# Shaping a minibinder against a DUF2478 protein

The binder covers a largely helical patch on a DUF2478 domain-containing protein from the Brucella/Ochrobactrum group, where hydrophobic and charged side chains lie beside short loops.

Target: MKAAPILAAIHAAKDVPVDPLLAEIAARGKQDGLRVAGFFQHRGKDTEECCRDIEIEHIATGITQIISQPLGTGSRGCRLDPAALADVAGALLGELEAGAQLLILNRFGKGETEGHGFRSVIEAAYARQIPVLTVVRETYIDGWRDFAGPCGTLLAPNSESVTDWFNAVMAPPLRAAI

Starting 64-residue minibinder: SLELRLIEAEIRVAFLKRLLKVFPPDPKAYEKALRKYEKAVDRYERVERLVERSEGGGRRRRRR

The predicted pose of the binder on its target:
Amino acid sequence: MKAAPILAAIHAAKDVPVDPLLAEIAARGKQDGLRVAGFFQHRGKDTEECCRDIEIEHIATGITQIISQPLGTGSRGCRLDPAALADVAGALLGELEAGAQLLILNRFGKGETEGHGFRSVIEAAYARQIPVLTVVRETYIDGWRDFAGPCGTLLAPNSESVTDWFNAVMAPPLRAAI
Amino acid sequence: SLELRLIEAEIRVAFLKRLLKVFPPDPKAYEKALRKYEKAVDRYERVERLVERSEGGGRRRRRR
């Protein structure tokens, strides 16, 4: 039994930056020799248009990928590309099967609360007992609690809280004093 | 695809099965988790049957 619940979400208000916390934990995992699966999300190129590309960076490889698509010529806004999302999800499932030891995802949001998005990747990680660190904003807190139940925990959006969780779930099992 | 839906349904069953092993002290939470698990099993079985139909086709019928 782990010293802490292995499903964790950083609970942060929508304007609180959390990306540095995710990057810190990914770097700690790599320094410790862990296989870290997941991705970071970056803002795409700034344009004077109303929509930016949504880009992810795979943590294990550093490879970047666009996961958004335009709505059409002259249209405002953009949306996620379902084919790109499926490719990312498949790659992550493969990394979990290959022996990833930590999964980092930048968001548990609308898609995940509704049974879509990267929810299956999180579920696969838990079924394999692989710790998961994600981020939940206030709007989706109830969806997170419904999803994770007794298996989950919420973390304050600061380095101490997230690092304490990482140390707890990645620590070796308590050894007998033998 | 239908194969992807089957994989996702299987993952959900595995997830909920493991979640049920963490016994909550709240009976309402346990019953809710059990209902989710039962629905996931039903969904997996439905998708599995769809996969079987798409792969197998009907029985071959002989005349006479």

The patch includes the target's helical L93, R119, S120, E123, A124, Y126, A127, D146 and F147, and loop residues Q129, P150 and C151. All structures and outcomes here are computed, with no experimental check.

Each round makes replacements in the incumbent, the best binder so far, and compares the result with it.

## Round 1

What follows from V22R + R62N?

Prediction: The pair is computed to be favorable and becomes the incumbent. On the binder's first helix, V22 grazes the target's Y126, P150 and C151; arginine brushes Y126, Q129 and C151 instead. Loop position 62 has no lasting contact either way, so the contacts hardly explain the gain.

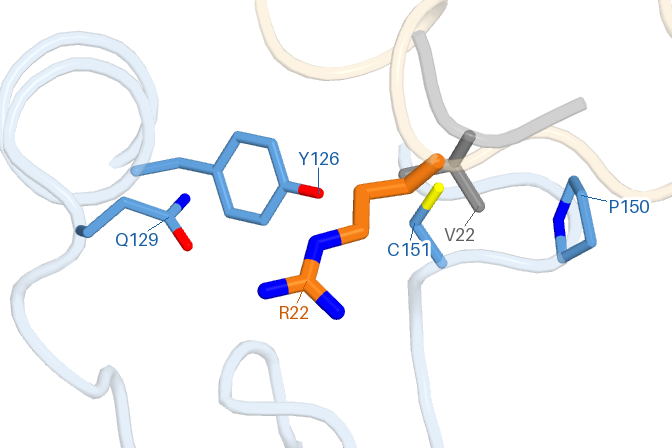
V22R by the target's Y126, Q129, P150 and C151, with the old side chain gray, the new orange and target residues blue. Throughout, dashed lines are the polar contacts of just the one model drawn; some don't hold up in repeat predictions, and the text doesn't count them.

## Round 2

How does R12Y + K32G fare?

Prediction: It is predicted to be harmless but no advance, so the incumbent stays. Tyrosine still lies against the target's E123, giving up arginine's salt bridge there but removing a positive charge near the target's R119. Glycine, on the binder's second helix, loses the salt bridge to the target's D146. Gains and losses may cancel.

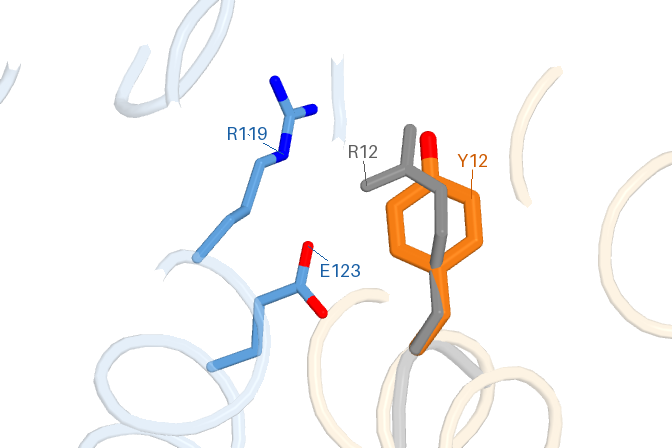
R12Y beside the target's R119 and E123.

## Round 3

What about F15R + P24L?

Prediction: The pair is computed to be highly unfavorable, with no reliable pose. In the incumbent, F15 rests against the target's E123, Y126 and F147, and loop residue P24 against its P150. A charge probably suits that partly aromatic site poorly, and losing proline may loosen the loop.

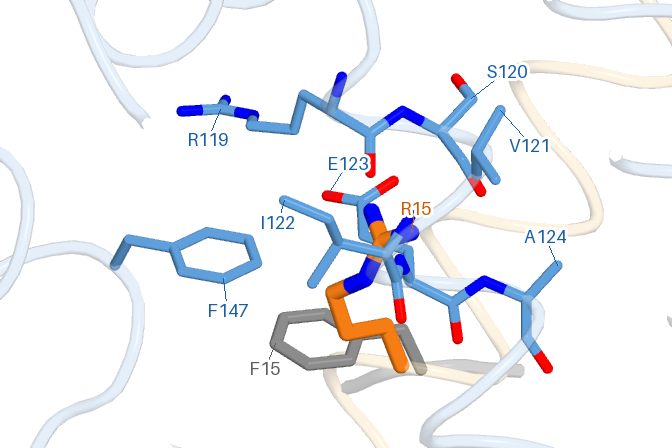
F15R, overlaid on the incumbent's pose, near the target's E123 and F147.

## Round 4

What does F15L + K32R do?

Prediction: It is predicted to be very harmful, and the binder's placement becomes uncertain. Leucine remains hydrophobic but lacks a flat ring to set against the target's Y126 and F147. Arginine preserves the charge that pairs with the target's D146, though its different shape may also contribute.

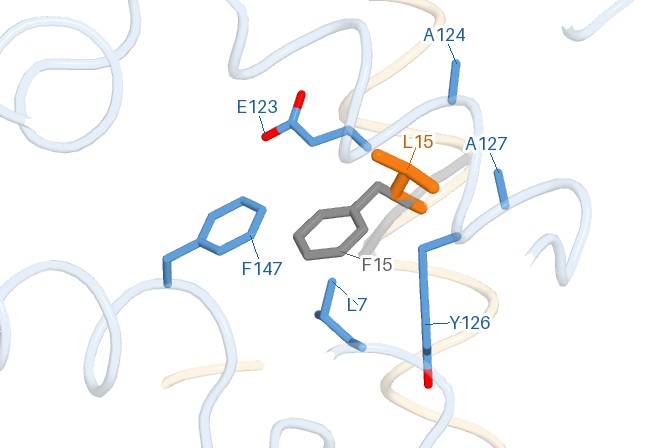
L15 from F15L, overlaid on the incumbent's pose, near the target's Y126 and F147.

## Round 5

Where does F15Y + F23I lead?

Prediction: The variant is predicted to bind far more weakly, without a dependable pose. Tyrosine adds a hydroxyl that the site may not accommodate, while isoleucine removes the loop's ring from the target's P150 and C151. Either could be responsible.

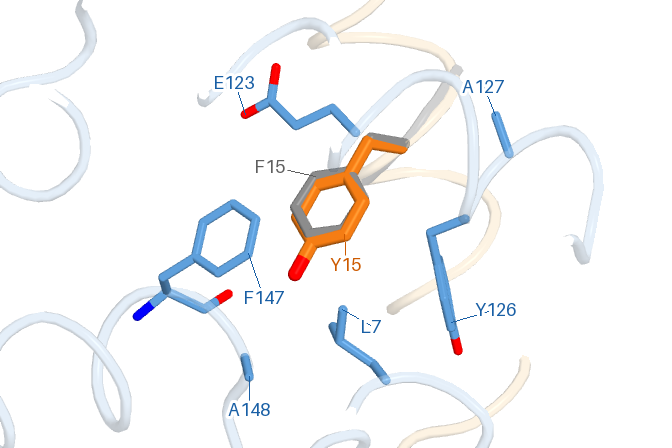
F15Y, overlaid on the incumbent's pose, near the target's E123, Y126 and F147.

## Round 6

What happens with R12Y + D42V?

Prediction: This design is predicted to bind more tightly and takes over as incumbent. Tyrosine again lies on the target's E123 without repelling R119, and the binder's R22 gains a hydrogen bond to the target's Q129. Position 42, on the second helix, makes no stable contact. Unlike round 2, K32 is retained, but neither replacement can be credited alone.

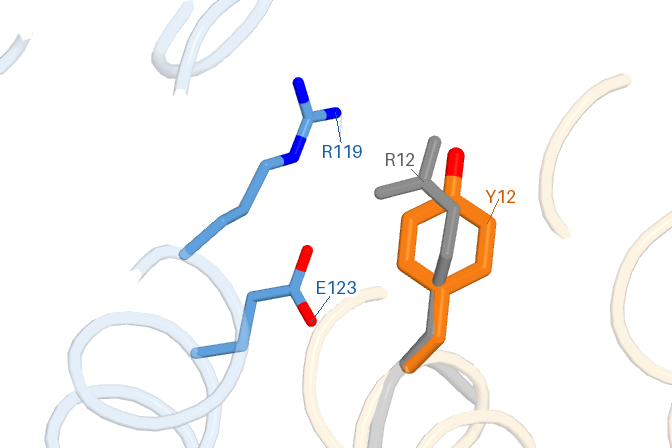
R12Y next to the target's R119 and E123.

## Round 7

How about Y12W + P24I?

Prediction: The combination is computed to be strongly unfavorable, leaving the pose unresolved. Tryptophan may be too bulky where tyrosine meets the target's E123, or isoleucine may disturb the loop that holds P24 against the target's P150.

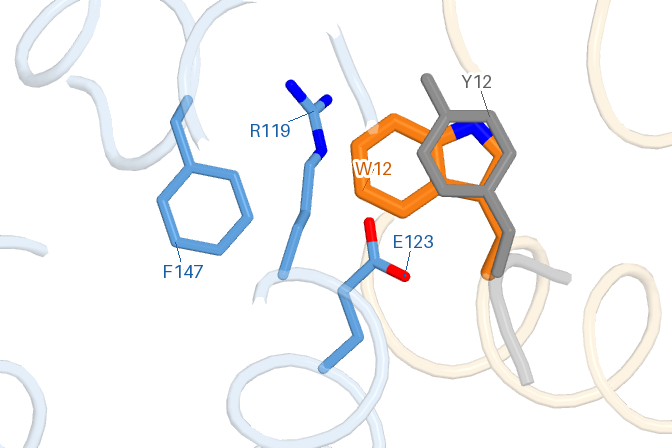
Y12W near the target's R119, E123 and F147.

## Round 8

What comes of I11F + Y12F?

Prediction: The change is predicted to be very harmful, and no trustworthy pose emerges. The binder's I11 nestles among the target's L93, S120, E123 and A124, where a rigid ring may fit badly. Position 12 also loses its hydroxyl beside E123.

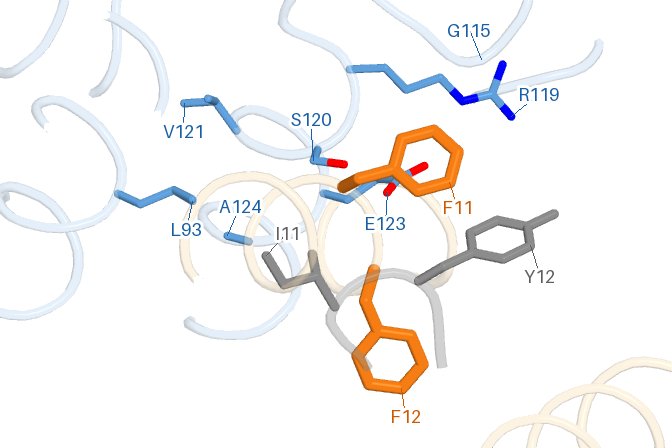
I11F + Y12F, overlaid on the incumbent's pose, near the target's L93, S120, E123 and A124.

## Round 9

How does I11R + F23Y compare?

Prediction: It is computed to be far less favorable, with no clear placement. Arginine brings a long, charged chain to the site by the target's L93 and A124, which plausibly prefers compact hydrocarbon. Tyrosine meanwhile adds polarity to the ring that meets the target's P150 and C151.

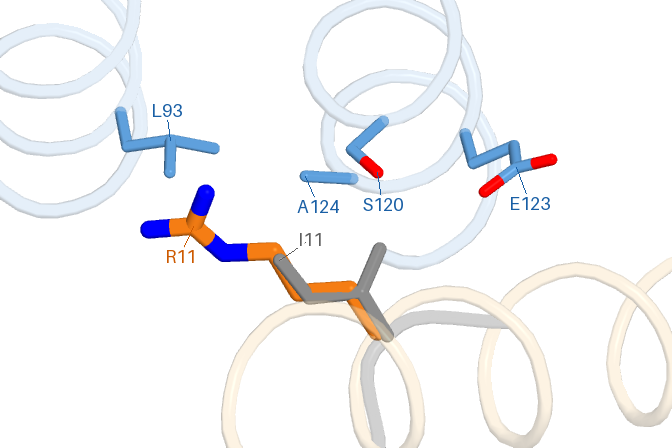
I11R, overlaid on the incumbent's pose, among the target's L93, S120, E123 and A124.

## Round 10

And I11Q + Y12N?

Prediction: Much weaker binding is predicted, and the pose is again uncertain. Polar amides take the place of both the hydrocarbon against the target's L93 and A124 and the ring against its E123, probably sacrificing close packing.

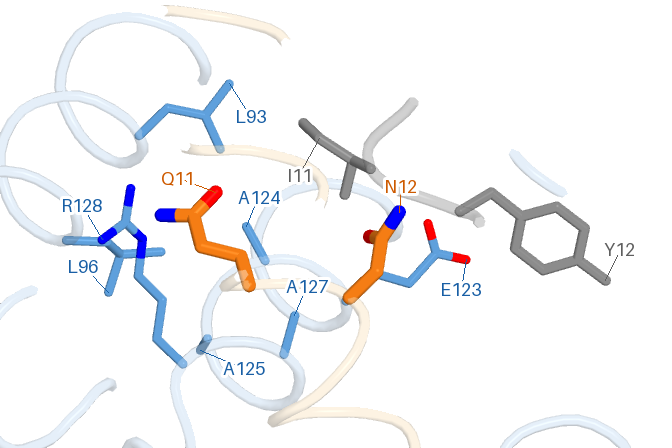
I11Q + Y12N, overlaid on the incumbent's pose, near the target's L93, E123 and A124.

## Round 11

What results from L19F + K32R?

Prediction: The pair is predicted to be very harmful. On the first helix, L19 touches the target's C151; phenylalanine spreads across A148, G149, P150 and C151, and the binder shifts. R32 lacks lysine's salt bridge to the target's D146. Also lost are the binder's I11 contact with S120, R22 hydrogen bond to Q129 and K36 hydrogen bond to the D146 backbone. A larger local contact may come at the expense of the overall fit.

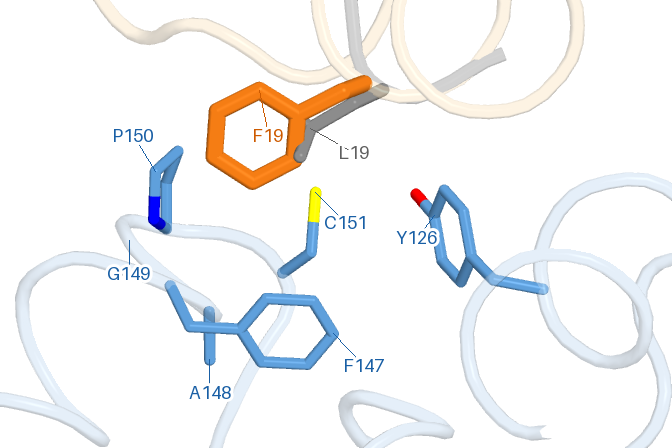
L19F beside the target's A148, G149, P150 and C151.

## Round 12

What does R22Q + P24A bring?

Prediction: It is computed to be strongly unfavorable. Glutamine lies against the target's C151 rather than hydrogen bonding to Q129, and alanine loses proline's contact with the target's P150. Both shorter reach and a more flexible loop could matter.

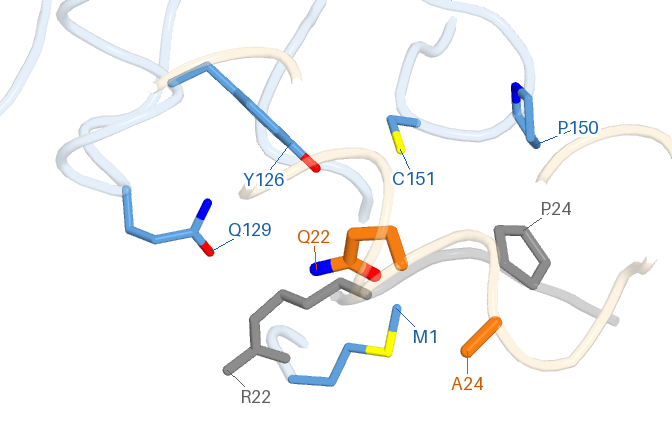
R22Q + P24A near the target's Q129, P150 and C151.

## Round 13

What is the effect of E8M + K36R?

Prediction: The variant is predicted to bind much more weakly. On the first helix, methionine settles onto the target's S120, which glutamate only grazes. On the second, arginine keeps lysine's salt bridge and backbone hydrogen bond to the target's D146. Yet the binder's I11 loses S120 and its R22 loses the bond to Q129, perhaps because methionine nudges the helix.

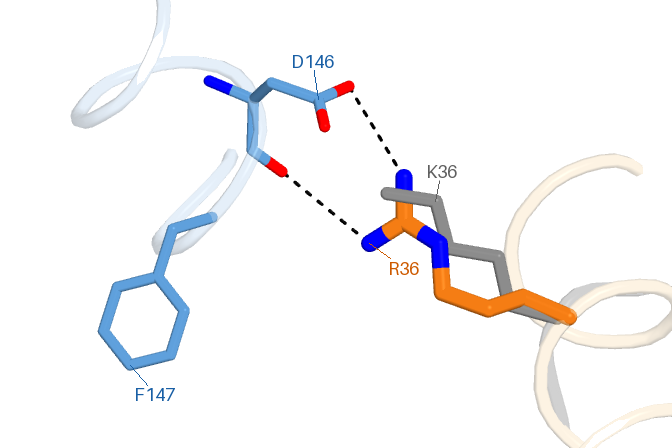
K36R beside the target's D146 and F147.

## Round 14

How does I11F + L19P turn out?

Prediction: It is predicted to be severely harmful, with no credible pose. The ring again enters isoleucine's site by the target's L93 and A124. Proline removes the leucine touching the target's C151 and, lacking a backbone amide hydrogen, may distort the first helix.

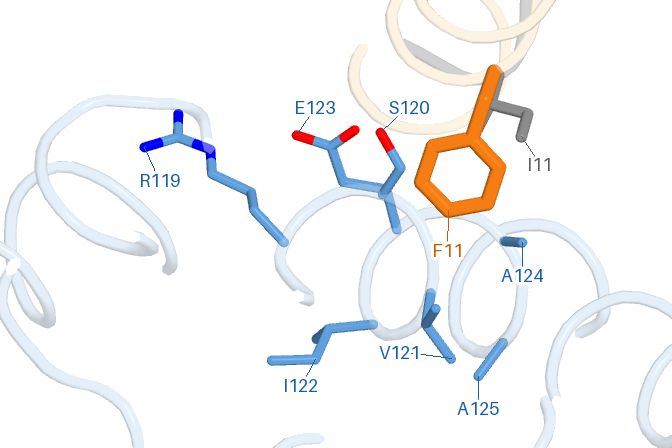
I11F, overlaid on the incumbent's pose, near the target's S120, E123 and A124.

## Round 15

Where does E8Q + R18A take us?

Prediction: The pair is predicted to be helpful and becomes the incumbent. Glutamine, like glutamate, only skims the target's S120. On the same helix, R18 lies across the target's Y126, A127 and Q129 and hydrogen bonds to the A127 backbone; alanine keeps only Y126. These lost contacts do not explain the gain, though removing a long, flexible chain might ease crowding.

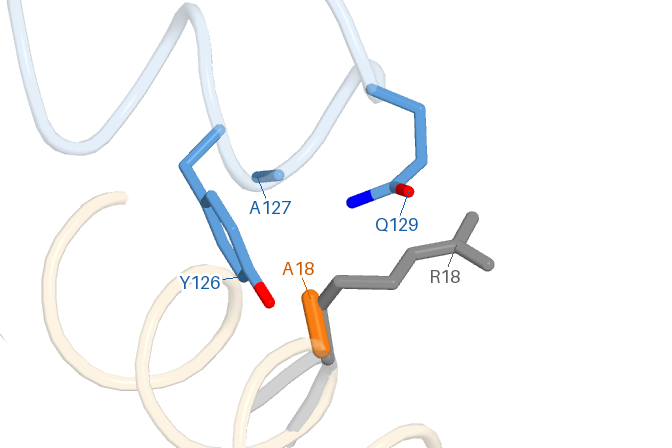
R18A by the target's Y126, A127 and Q129.

## Round 16

What follows from I11Y + P24V?

Prediction: The pair is computed to be highly unfavorable. Tyrosine keeps the target's L93, S120 and A124 but loses E123, and valine fails to hold P150. The binder's L19 also leaves the target's Y126, suggesting a disturbance along the helix.

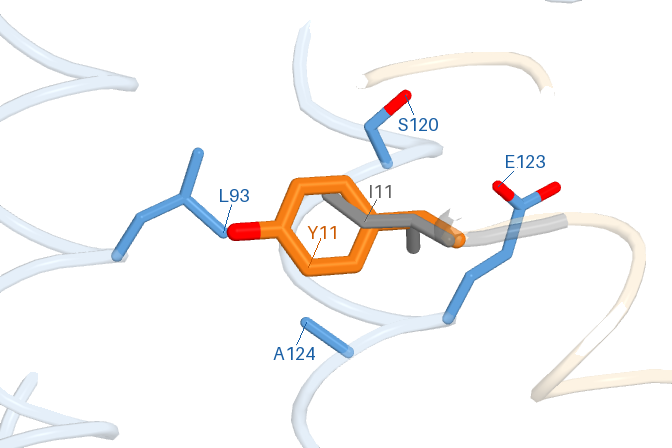
I11Y among the target's L93, S120, E123 and A124.

## What this target wants

The best design, from round 15, carries E8Q + R12Y + R18A + V22R + D42V + R62N. It is computed to be far more favorable than the start, with a confidently modelled interface.

Final sequence: SLELRLIQAEIYVAFLKALLKRFPPDPKAYEKALRKYEKAVVRYERVERLVERSEGGGRRRNRR

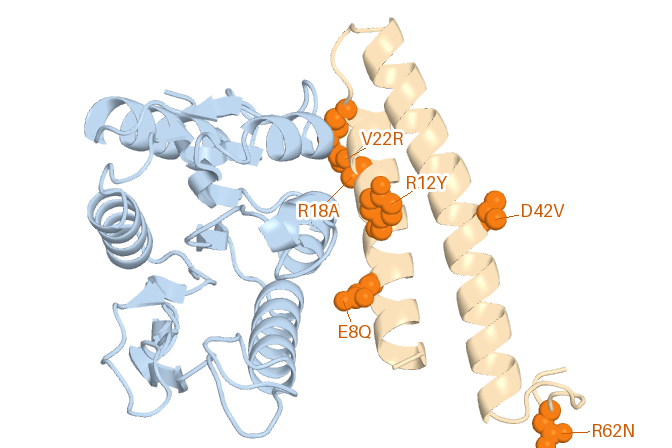
The final complex, with the target pale blue, the binder pale orange and side chains differing from the start as orange spheres.

Along the first helix, the predictions favor compact, hydrophobic I11 against the target's L93 and A124, phenylalanine at 15 against Y126 and F147, and leucine at 19 against Y126 and C151. Around these, they favor an uncharged ring at 12 on the target's E123, accept small A18 on Y126, and favor an arginine at 22 that reaches Q129.

Beyond that helix, the binder's F23, P24 and A29 cover the target's P150, with F23 also touching C151. Lysines at 32 and 36 pair with the target's D146, although the design lacking K32 in round 2 holds level.

Every replacement is tested in a pair, so individual preferences remain inferences. The predictions argue against aromatic or polar residues at 11, changes to F15, F23 or P24, a ring or proline at 19, and added contacts that cost existing ones elsewhere.